The target here is a coil-containing protein from an unclassified member of the Caudoviricetes, the tailed bacteriophages. The chain shown may be only one domain of it.

Target sequence: MKRYPATVVDYPKFYYAARRGGGSDIEWIRGQLSRLDRENRAIACEIYEDKYLNLFNQGRYLEAREAANRWLIEFASEYGISKKEMEEVKVSEKTRKRIFEMIERIKSMKPRAKTILELHRESMKGKGRI

The binder is an antibody Fv, with a heavy chain (HC) and a light chain (LC). Residues are numbered sequentially along each chain, not by an antibody scheme.

Starting design: VH: QVQLVQSGAEVKKPGESVKVSCKASGYSFAAYAIHWVRQAPGQGLEWMGWIFPRRGNTQYNEKFKGRVTITADKSTSTAYMELSSLRSEDTAVYYCARSMPGLQYWGQGTTVTVSS VL: DIQMTQSPSSLSASVGDRVTITCKASQNVYSKLAWYQQKPGKAPKLLISSANTLQSGVPSRFSGSGSGTDFTLTISSLQPEDFATYFCQQYYSNPRTFGQGTKVEIK

Computed backbone of the complex, before any changes:
């Protein structure tokens, strides 16, 4: 069974965002990227950035947004999983996690030690300004 | 105004190689995959593989295992398909097509005839 | 590999007829299915992507339906220019595979 993370760690550096306090396309973009495997997400981010910046740098701001977003939804539709397949993956991941947790509860009272990666992610989620 | 223009017909002998070109225009070449599809006389369509020109990554139909090589030259907006160790059953029309959605734009086809 | 089986292999119909072509996948392809029209001596033309998304410039008499393994292309009122061979194609997995084709002929 193929796995796609619930949150996307890669996203384009440049995308539409309204002024402070306004909306942006980032959550919609992350939604499209979540349909793709990691390699295809990296490719999609690179191409999205190129399409956005090409028109943005010409002062064609609305066209930049439209061109980049239209391309991304087409790319995700062609090379990504469907909404139905995504729902099945999410259900399967939830089911596997429940089974794993039940087995661990039966086998031991001791939680597993956190991995270096998990500890690193926790440190990165803290207040990084300090 | 997307156009895919392929190189001309080829006549080959068994054991030789053929390289078909596909020159693209009217769109951002690096942003769309180019697929290769062939059609033997009176037969259906057979997918050979694809290239995504941005990084040059490819996927191949294992049926052609090691005989097909797909490349792209971003500076000329041209994709290439090379089929080696030709057999008579490789006689077909070879098409390039741009994806998204599906195979939306097709080249005119290149007839490759393999005869002894 | 996912096998795509079209039904019928050929059919004869009159202008104005409703034509239905089916395509069955050997495995679930979700909605990753396209329909193409091909006339003799020409490259295929994309009619429908994602099982039911009609392509720009394709007449509204064409429609697609289905998901999973069973798909249908419908021509609601056949026109003279619709006599051609039609192919379905899955793009869920590699190798991408086509149905064997359905030839629509004038009665």
């Amino acid at each position: 069974m193929k796995r796609y993370p619930a949150t996307v760690v890669d996203y384009p550096k440049f995308y539409y965002a309204a002024r402070r306090g306004g909306g942006s396309d980032i959550e919609w973009i992350r939604g499209q990227l979540s349909r793709l495997d990691r390699e295809n997400r990296a490719i999609a981010c690179e191409i999205y950035e190129d399409k956005y910046l090409n028109l943005f740098n010409q002062g064609r701001y609305l066209e930049a947004r439209e061109a980049a977003n239209r391309w991304l939804i087409e790319f995700a539709s062609e090379y990504g999983i469907s909404k139905k397949e995504m729902e099945e993956v999410k259900v399967s991941e939830k089911t596997r996690k429940r089974i794993f947790e039940m087995i661990e509860r039966i086998k031991s009272m001791k939680p597993r030690a956190k991995t270096i990666l998990e500890l690193h992610r926790e440190s990165m989620k803290g207040k990084g300004r300090i | 105004q997307v156009q895919l223009v392929q190189s001309g017909a080829e006549v080959k002998k068994p054991g030789e190689s053929v390289k078909v070109s596909c020159k693209a225009s009217g769109y951002s070449f690096a942003a769309y995959a180019i697929h290769w599809v062939r059609q033997a006389p009176g037969q259906g369509l057979e997918w050979m593989g694809w290239i995504f020109p941005r990084r040059g990554n490819t996927q191949y139909n294992e049926k052609f295992k090691g005989r097909v090589t797909i490349t792209a030259d971003k500076s000329t907006s041209t994709a290439y398909m090379e089929l080696s160790s030709l057999r008579s059953e490789d006689t077909a029309v070879y098409y390039c097509a741009r994806s998204m959605p599906g195979l939306q734009y097709w080249g005119q086809g290149t007839t490759v005839t393999v005869s002894s | 590999d996912i096998q795509m089986t079209q039904s019928p292999s050929s059919l004869s119909a009159s202008v104005g007829d409703r034509v239905t072509i089916t395509c069955k996948a050997s495995q679930n392809v979700y909605s990753k299915l396209a329909w193409y029209q091909q006339k003799p001596g020409k490259a295929p033309k994309l009619l429908i992507s994602s099982a039911n998304t009609l392509q720009s410039g394709v007449p509204s008499r064409f429609s697609g339906s289905g998901s999973g393994t069973d798909f249908t292309l419908t021509i609601s009122s056949l026109q003279p220019e619709d006599f051609a061979t039609y192919f379905c194609q899955q793009y869920y997995s590699n190798p991408r595979t086509f149905g064997q084709g359905t030839k629509v002929e004038i009665k």

The site is mostly helical, with a short loop at Gly80, Ile81 and Ser82. It mixes two kinds of surface. One is greasy and aromatic: Ile43, Ile47, Trp71, Phe75 and Tyr79. The other is strongly acidic: Glu39, Glu46, Asp50, Glu74, Glu78, Glu85 and Glu88. In the starting model, HC Phe52 and HC Met100 cover much of the greasy part. HC Arg54 and HC Arg55 pair with acids on one side, while LC Tyr30, LC Tyr92 and LC Arg96 meet acids on the other. Structures and outcomes alike come from a computational model, so every effect below is a plausible prediction that nobody has measured.

The first mutation is serine in place of LC Tyr92, in CDR-L3. Honestly, this mutant looks like a wash in the predictions, and the starting design remains the current lead. Tyr92 packs on target Glu85 and hydrogen-bonds to it; Ser92 has no steady contact with the target. HC His35 picks up a hydrogen bond to target Tyr79, which may offset the loss.

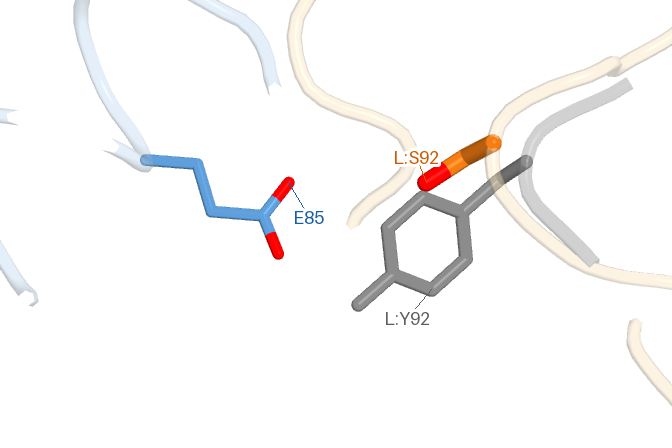
Serine in place of LC Tyr92 near target Glu85, with the old side chain in gray, the new one in orange and the target in blue. Dashes in these pictures mark polar contacts in a single prediction; a bond that most other predictions lack is treated as absent in the text.

Next comes asparagine in place of LC Tyr30, in CDR-L1. This variant's predicted binding to the target underperforms the current lead, which stays as it is. Tyr30 packs on target Lys84, Glu85 and Glu88 and hydrogen-bonds to Glu88. Asn30 makes only slight contact with Ser82 and Glu85. The likely reason is size: asparagine is too small to replace the tyrosine's broad contact.

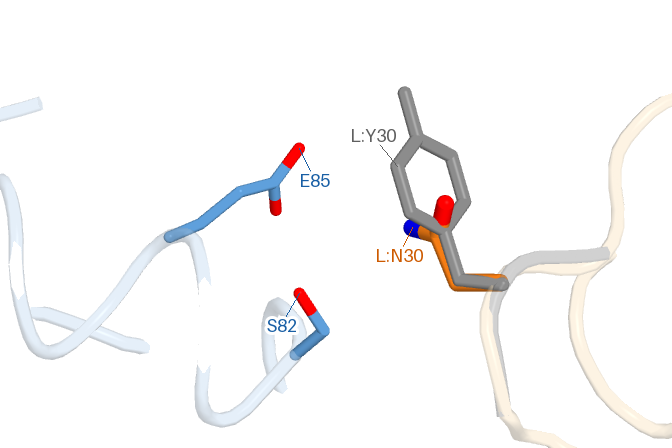
Asparagine in place of LC Tyr30, beside target Ser82 and Glu85, with the old binder laid onto the new pose.

The next mutant pairs lysine in place of HC Ser99, in CDR-H3, with phenylalanine in place of LC Tyr30. Relative to the current lead, the pair is predicted to bind worse, so it isn't kept. Lys99 trades the serine's hydrogen bond to target Tyr79 for a salt bridge with Glu78, but LC Arg96 loses its own salt bridge with that same glutamate. Phe30 still packs on Glu85 and Glu88, without the hydrogen bond to Glu88. LC Tyr92 also lets go of Glu85. The model doesn't say which mutation costs more.

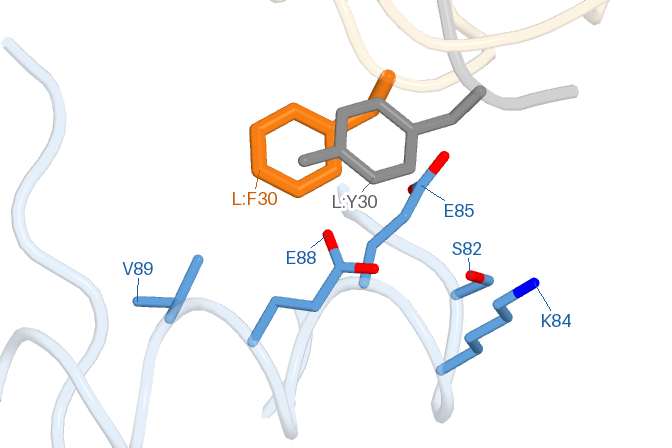
Phenylalanine in place of LC Tyr30, with target Ser82, Lys84, Glu85, Glu88 and Val89.

Asparagine in place of LC Tyr30 returns, now alongside arginine in place of LC Tyr91 in CDR-L3. Predicted interface score for this pair against the target: likely worse than that of the current lead, which holds its place. Arg91 swaps packing on target Glu78 for a salt bridge with it, a sensible match of charges. Asn30, meanwhile, reaches only Ser82 and gives up Lys84, Glu85 and Glu88. Since Asn30 already looks worse alone, the new salt bridge probably doesn't make up for it.

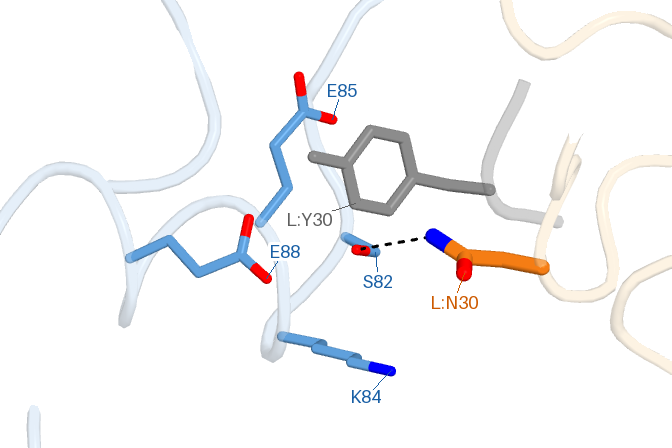
Asparagine in place of LC Tyr30, with target Ser82, Lys84, Glu85 and Glu88.

Now isoleucine in place of HC Ala33, in CDR-H1, and isoleucine in place of LC Tyr92 are made together. Summary line: the two isoleucines and predicted binding to the target. Direction: steeply downward, and the lead is unchanged. Ala33 only grazes target Tyr79 beforehand, while Tyr92 packs on and hydrogen-bonds to Glu85. The model can't place either isoleucine reliably, so there are no new contacts to read and no way to divide the blame.

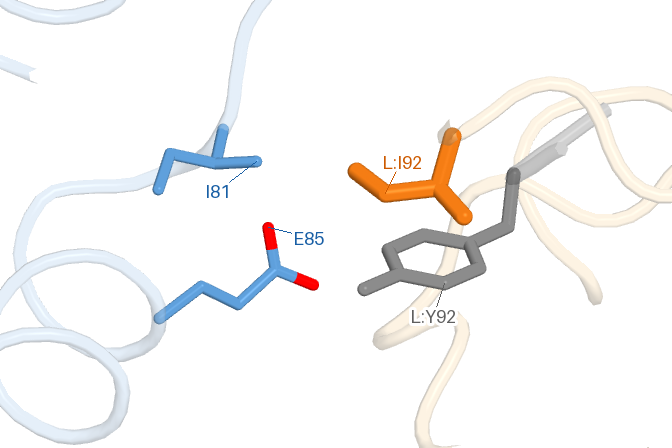
Isoleucine in place of LC Tyr92, with target Ile81 and Glu85.

Another pair puts arginine in place of HC Tyr32, in CDR-H1, and leucine in place of LC Tyr91. Honestly, this mutant looks like a step backward in the model, and it is dropped. Arg32 gains a salt bridge with target Glu74 but gives up the tyrosine's packing on Trp71. Leu91 nearly loses touch with Glu78, and LC Tyr30 no longer packs on Lys84. One aromatic side chain goes at each position, which may be the shared weakness, though the pair can't show which matters more.

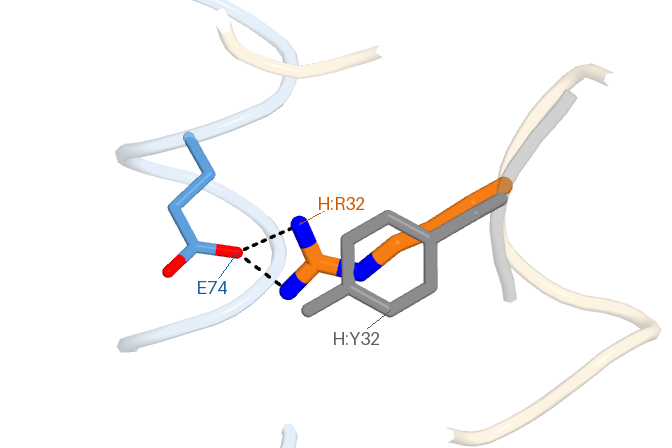
Arginine in place of HC Tyr32, near target Glu74, with the old binder laid onto the new pose.

LC position 92 comes up again, this time with arginine in place of LC Tyr92 as the only mutation. This variant's predicted binding outperforms the current lead, and it becomes the new one. Arg92 replaces the tyrosine's packing and hydrogen bond with a salt bridge to the same target residue, Glu85. A positive side chain facing an acid is the likely explanation.

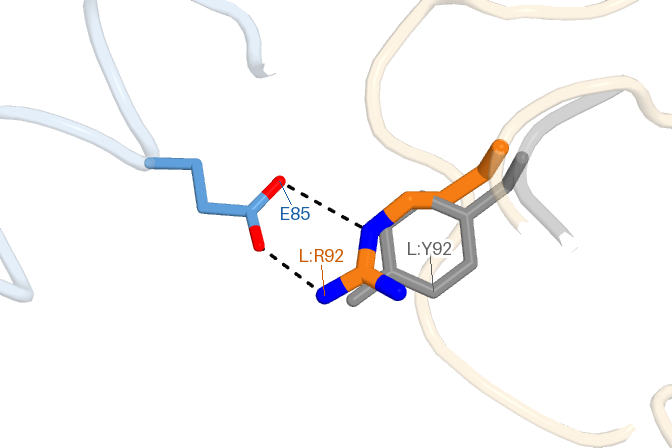
Arginine in place of LC Tyr92, facing target Glu85.

On that lead, methionine in place of HC Phe52, in CDR-H2, is combined with phenylalanine in place of LC Tyr91. Relative to the current lead, the pair is predicted to bind better, and it takes over. Met52 keeps packing on target Phe75 and exchanges Tyr79 for Ile43. Phe91 packs on Glu78 just as the tyrosine does. HC Arg54 adds packing on Ile43 and Glu46, while LC Lys32 loses a hydrogen bond to the backbone of Glu78. Methionine plausibly suits this greasy patch, but the gain belongs to the pair.

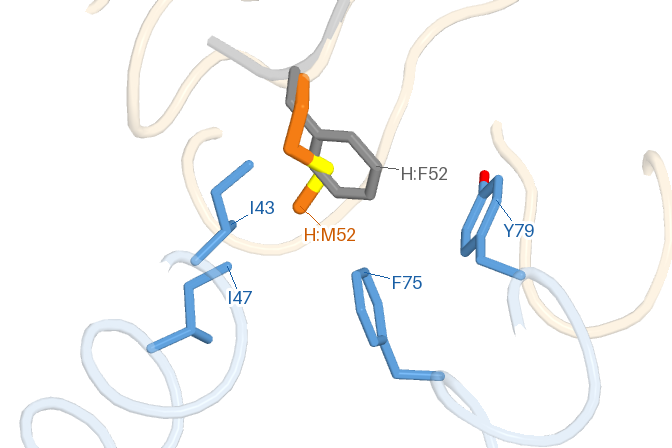
Methionine in place of HC Phe52, with target Ile43, Ile47, Phe75 and Tyr79.

The next mutation is phenylalanine in place of HC Ala31, in CDR-H1. Predicted interface score against the target: likely equal to that of the current lead, which stays. The backbone hydrogen bond from position 31 to target Trp71 survives, and the larger side chain now packs on Ile47, Asp50 and Lys51. HC Arg54, however, loses its packing on Ile43 and Glu46, so the new contacts may simply replace old ones.

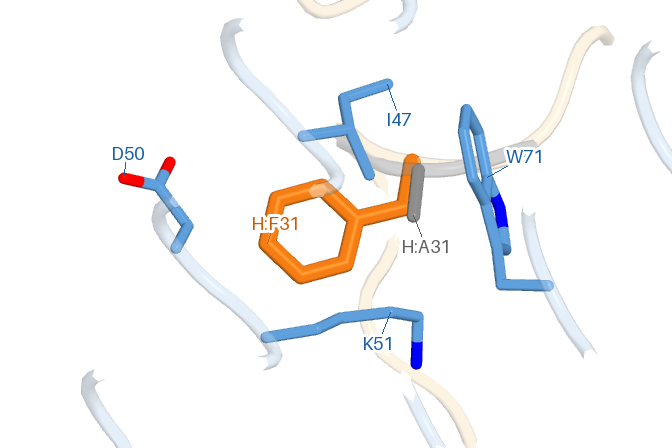
Phenylalanine in place of HC Ala31, with target Ile47, Asp50, Lys51 and Trp71.

Two heavy-chain mutations follow together: threonine in place of HC Ala30, in CDR-H1, and valine in place of HC Arg54, in CDR-H2. Summary line: this pair and predicted binding to the target. Direction: none, so the lead doesn't change. Thr30 grazes Ile47 much as the alanine does. Val54 loses the salt bridges with Glu46 and Asp50 but still packs on Glu46 and Ile47. Nearby, HC Met52 gains packing on Tyr79, and HC Arg55 moves its packing from Ile43 to Ala42. These shifts may soften the loss of charge.

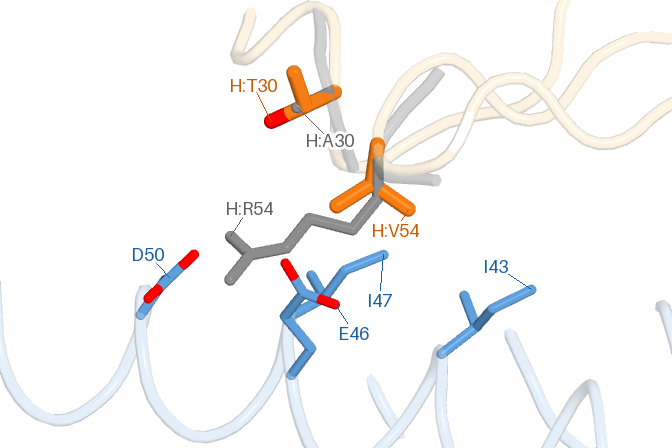
Valine in place of HC Arg54 and threonine in place of HC Ala30, with target Ile43, Glu46, Ile47 and Asp50.

Arginine in place of HC Gly102, in CDR-H3, is then paired with leucine in place of LC Arg92. Honestly, this mutant looks like a big step backward in the predictions, and it goes no further. Arg102 keeps the glycine's backbone hydrogen bond to target Glu78 and adds a salt bridge with it. Leu92, being uncharged, loses the salt bridge with Glu85 and hardly touches it, and LC Phe91 stops packing on Glu78. Those losses fit the direction, but the share due to each mutation stays open.

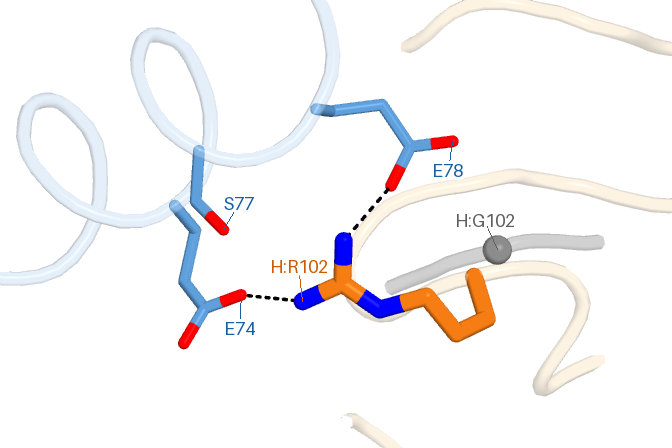
Arginine in place of HC Gly102, with target Glu74, Ser77 and Glu78.

Valine in place of HC Arg54 is next tried alone. This variant's predicted binding parallels the current lead, which is kept. Again the salt bridges with Glu46 and Asp50 vanish while packing on Glu46 and Ile47 remains, and HC Arg55 again shifts from Ile43 to Ala42. So the earlier tie doesn't depend on Thr30. The contacts alone don't explain why losing two salt bridges costs so little.

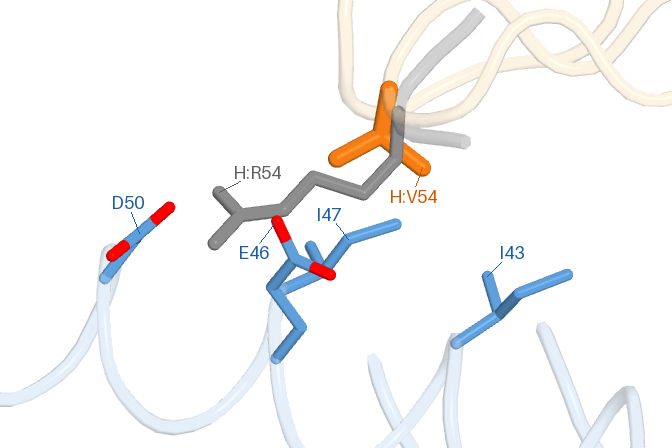
Valine in place of HC Arg54 on its own, with target Ile43, Glu46, Ile47 and Asp50.

The light chain now takes arginine in place of LC Lys32, in CDR-L1, plus tryptophan in place of LC Phe91. Relative to the current lead, this pair is expected to bind worse, and the lead stands. Arg32 keeps the hydrogen bonds to the backbone of target Ser77 and Gly80 and gains a salt bridge with Glu85, but it also sits close to target Arg35, a like charge. Trp91 still packs on Glu78. That repulsion may hurt, though the tryptophan's bulk could matter as well.

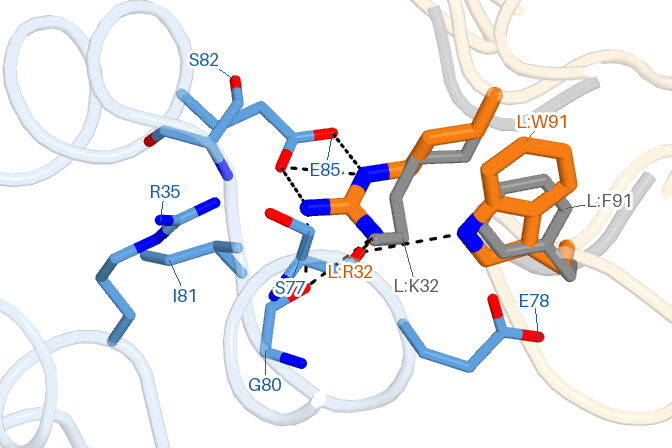
Arginine in place of LC Lys32 and tryptophan in place of LC Phe91, with target Arg35, Ser77, Glu78, Gly80, Ile81, Ser82 and Glu85.

Back in CDR-H3, methionine in place of HC Ser99 is a single mutation. Predicted interface score against the target: likely worse than that of the current lead, so the serine stays. Ser99 hydrogen-bonds to target Tyr79; Met99 packs on Glu78 instead. A nonpolar side chain probably gains little from an acidic neighbor, and the polar contact is gone.

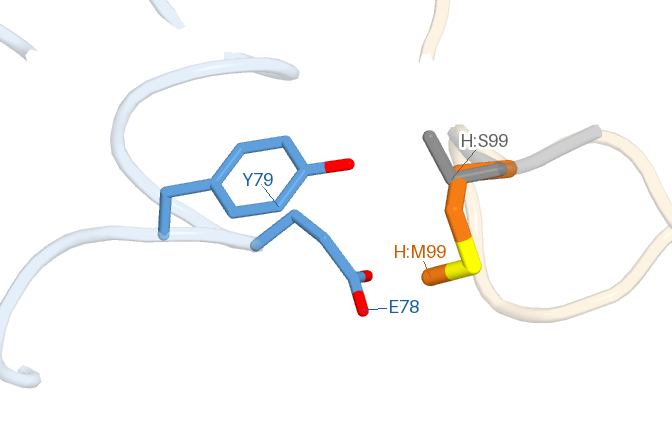
Methionine in place of HC Ser99, with target Glu78 and Tyr79.

Isoleucine in place of HC Gly102 comes with glutamate in place of LC Lys32. Summary line: this pair and predicted binding to the target. Direction: sharply downward, and the lead is untouched. Beforehand, Gly102 makes a backbone hydrogen bond to Glu78, and the Lys32 side chain bonds to the backbone of Ser77 and Gly80. Neither new residue can be placed dependably. Putting a negative charge on an acidic site is a likely problem, but the isoleucine may share the blame.

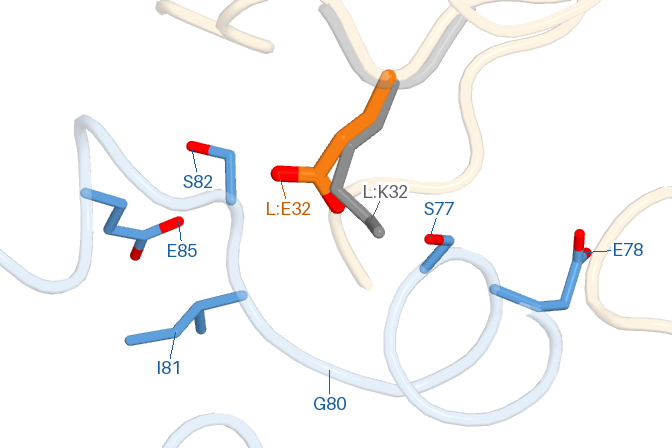
Glutamate in place of LC Lys32, with target Ser77, Glu78, Gly80, Ile81, Ser82 and Glu85, the variant laid onto the earlier design's pose.

Histidine in place of HC Trp50, in CDR-H2, joins glutamate in place of LC Ser31, in CDR-L1. Honestly, this mutant looks like an improvement in the model, and it becomes the current lead. His50 gives up most of the tryptophan's packing on target Tyr79. Glu31 gains a hydrogen bond to Ser82, where the serine has no steady contact, and LC Tyr30 now packs on Ser82 too. LC Lys32 ends up near the like charge of Arg35. The light-chain gains are a plausible source of the benefit, but the two mutations aren't tested apart.

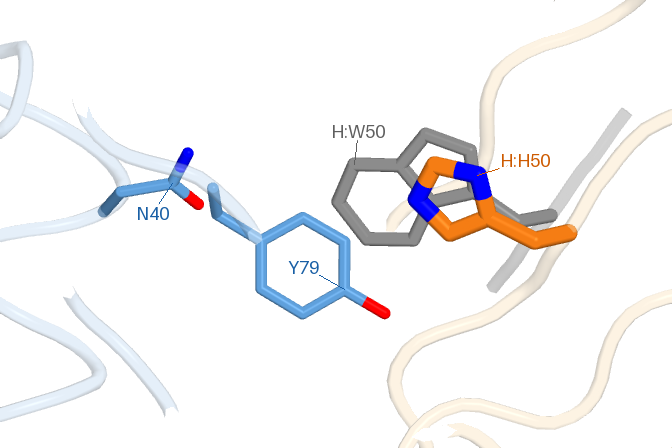
Histidine in place of HC Trp50, with target Asn40 and Tyr79.

HC position 99 now takes phenylalanine in place of HC Ser99, on its own. This variant's predicted binding underperforms the current lead, which therefore stands. Phe99 packs on Glu78 and loses the serine's hydrogen bond to Tyr79. HC Met100 also stops packing on Tyr79, and LC Glu31 loses its hydrogen bond to Ser82. As with methionine, the larger nonpolar side chain seems a poor trade for a small polar one.

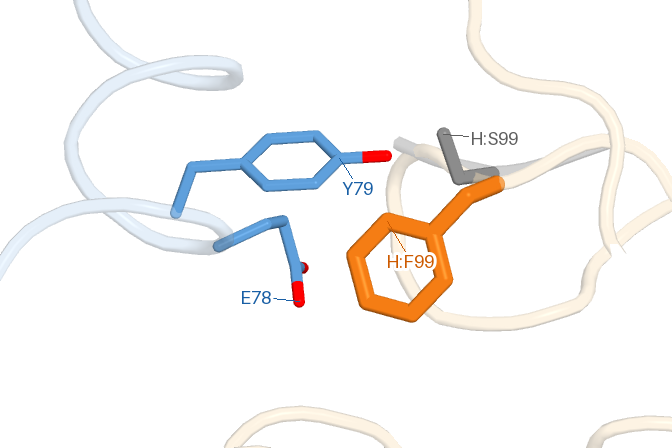
Phenylalanine in place of HC Ser99, with target Glu78 and Tyr79.

The overall best is thus the design with HC His50, HC Met52, LC Glu31, LC Phe91 and LC Arg92, predicted to bind far better than the starting one.

Final design: VH: QVQLVQSGAEVKKPGESVKVSCKASGYSFAAYAIHWVRQAPGQGLEWMGHIMPRRGNTQYNEKFKGRVTITADKSTSTAYMELSSLRSEDTAVYYCARSMPGLQYWGQGTTVTVSS VL: DIQMTQSPSSLSASVGDRVTITCKASQNVYEKLAWYQQKPGKAPKLLISSANTLQSGVPSRFSGSGSGTDFTLTISSLQPEDFATYFCQQFRSNPRTFGQGTKVEIK

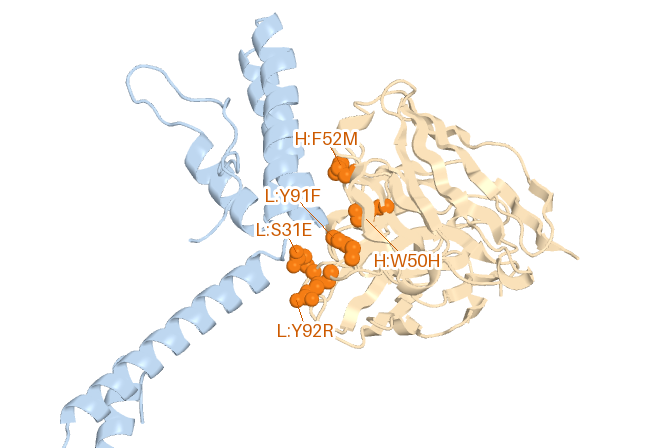
The whole final complex, with the target in pale blue, the binder in pale orange and the side chains that differ from the start as orange spheres.

So what does this target want from a binder? The predictions favor greasy side chains over the greasy patch and well-placed positive charge beside the acids. HC Met100 spans Trp71, Phe75 and Tyr79, and HC Met52 covers Ile43 and Phe75. HC Tyr32 packs on Trp71, and its one replacement, arginine, appears in a losing pair.

The clearest single-mutation lessons are at three positions. HC Ser99 should stay small and polar to reach Tyr79: methionine and phenylalanine each look worse alone, and lysine does in a pair. LC Tyr30 should stay a tyrosine, since asparagine looks worse alone and phenylalanine does no better in a pair. LC position 92 favors arginine facing Glu85; serine merely ties with tyrosine, while isoleucine and leucine both sit in pairs that fall badly.

Positive charge isn't a cure-all, though. HC Arg54 can become valine with little predicted change, and arginine at LC 91 doesn't rescue its pair. An aromatic there, tyrosine or phenylalanine, appears in every lead.

Other advice is more tentative, because it rests on paired mutations. Keeping LC Lys32 and HC Gly102 looks prudent, as every replacement tried there belongs to a losing pair. Glutamate at LC 31, near Ser82, looks promising, but its benefit can't be separated from that of HC His50. What the predictions advise against most is giving up polar or charged contacts with Tyr79, Glu85 and Glu88 for nonpolar bulk.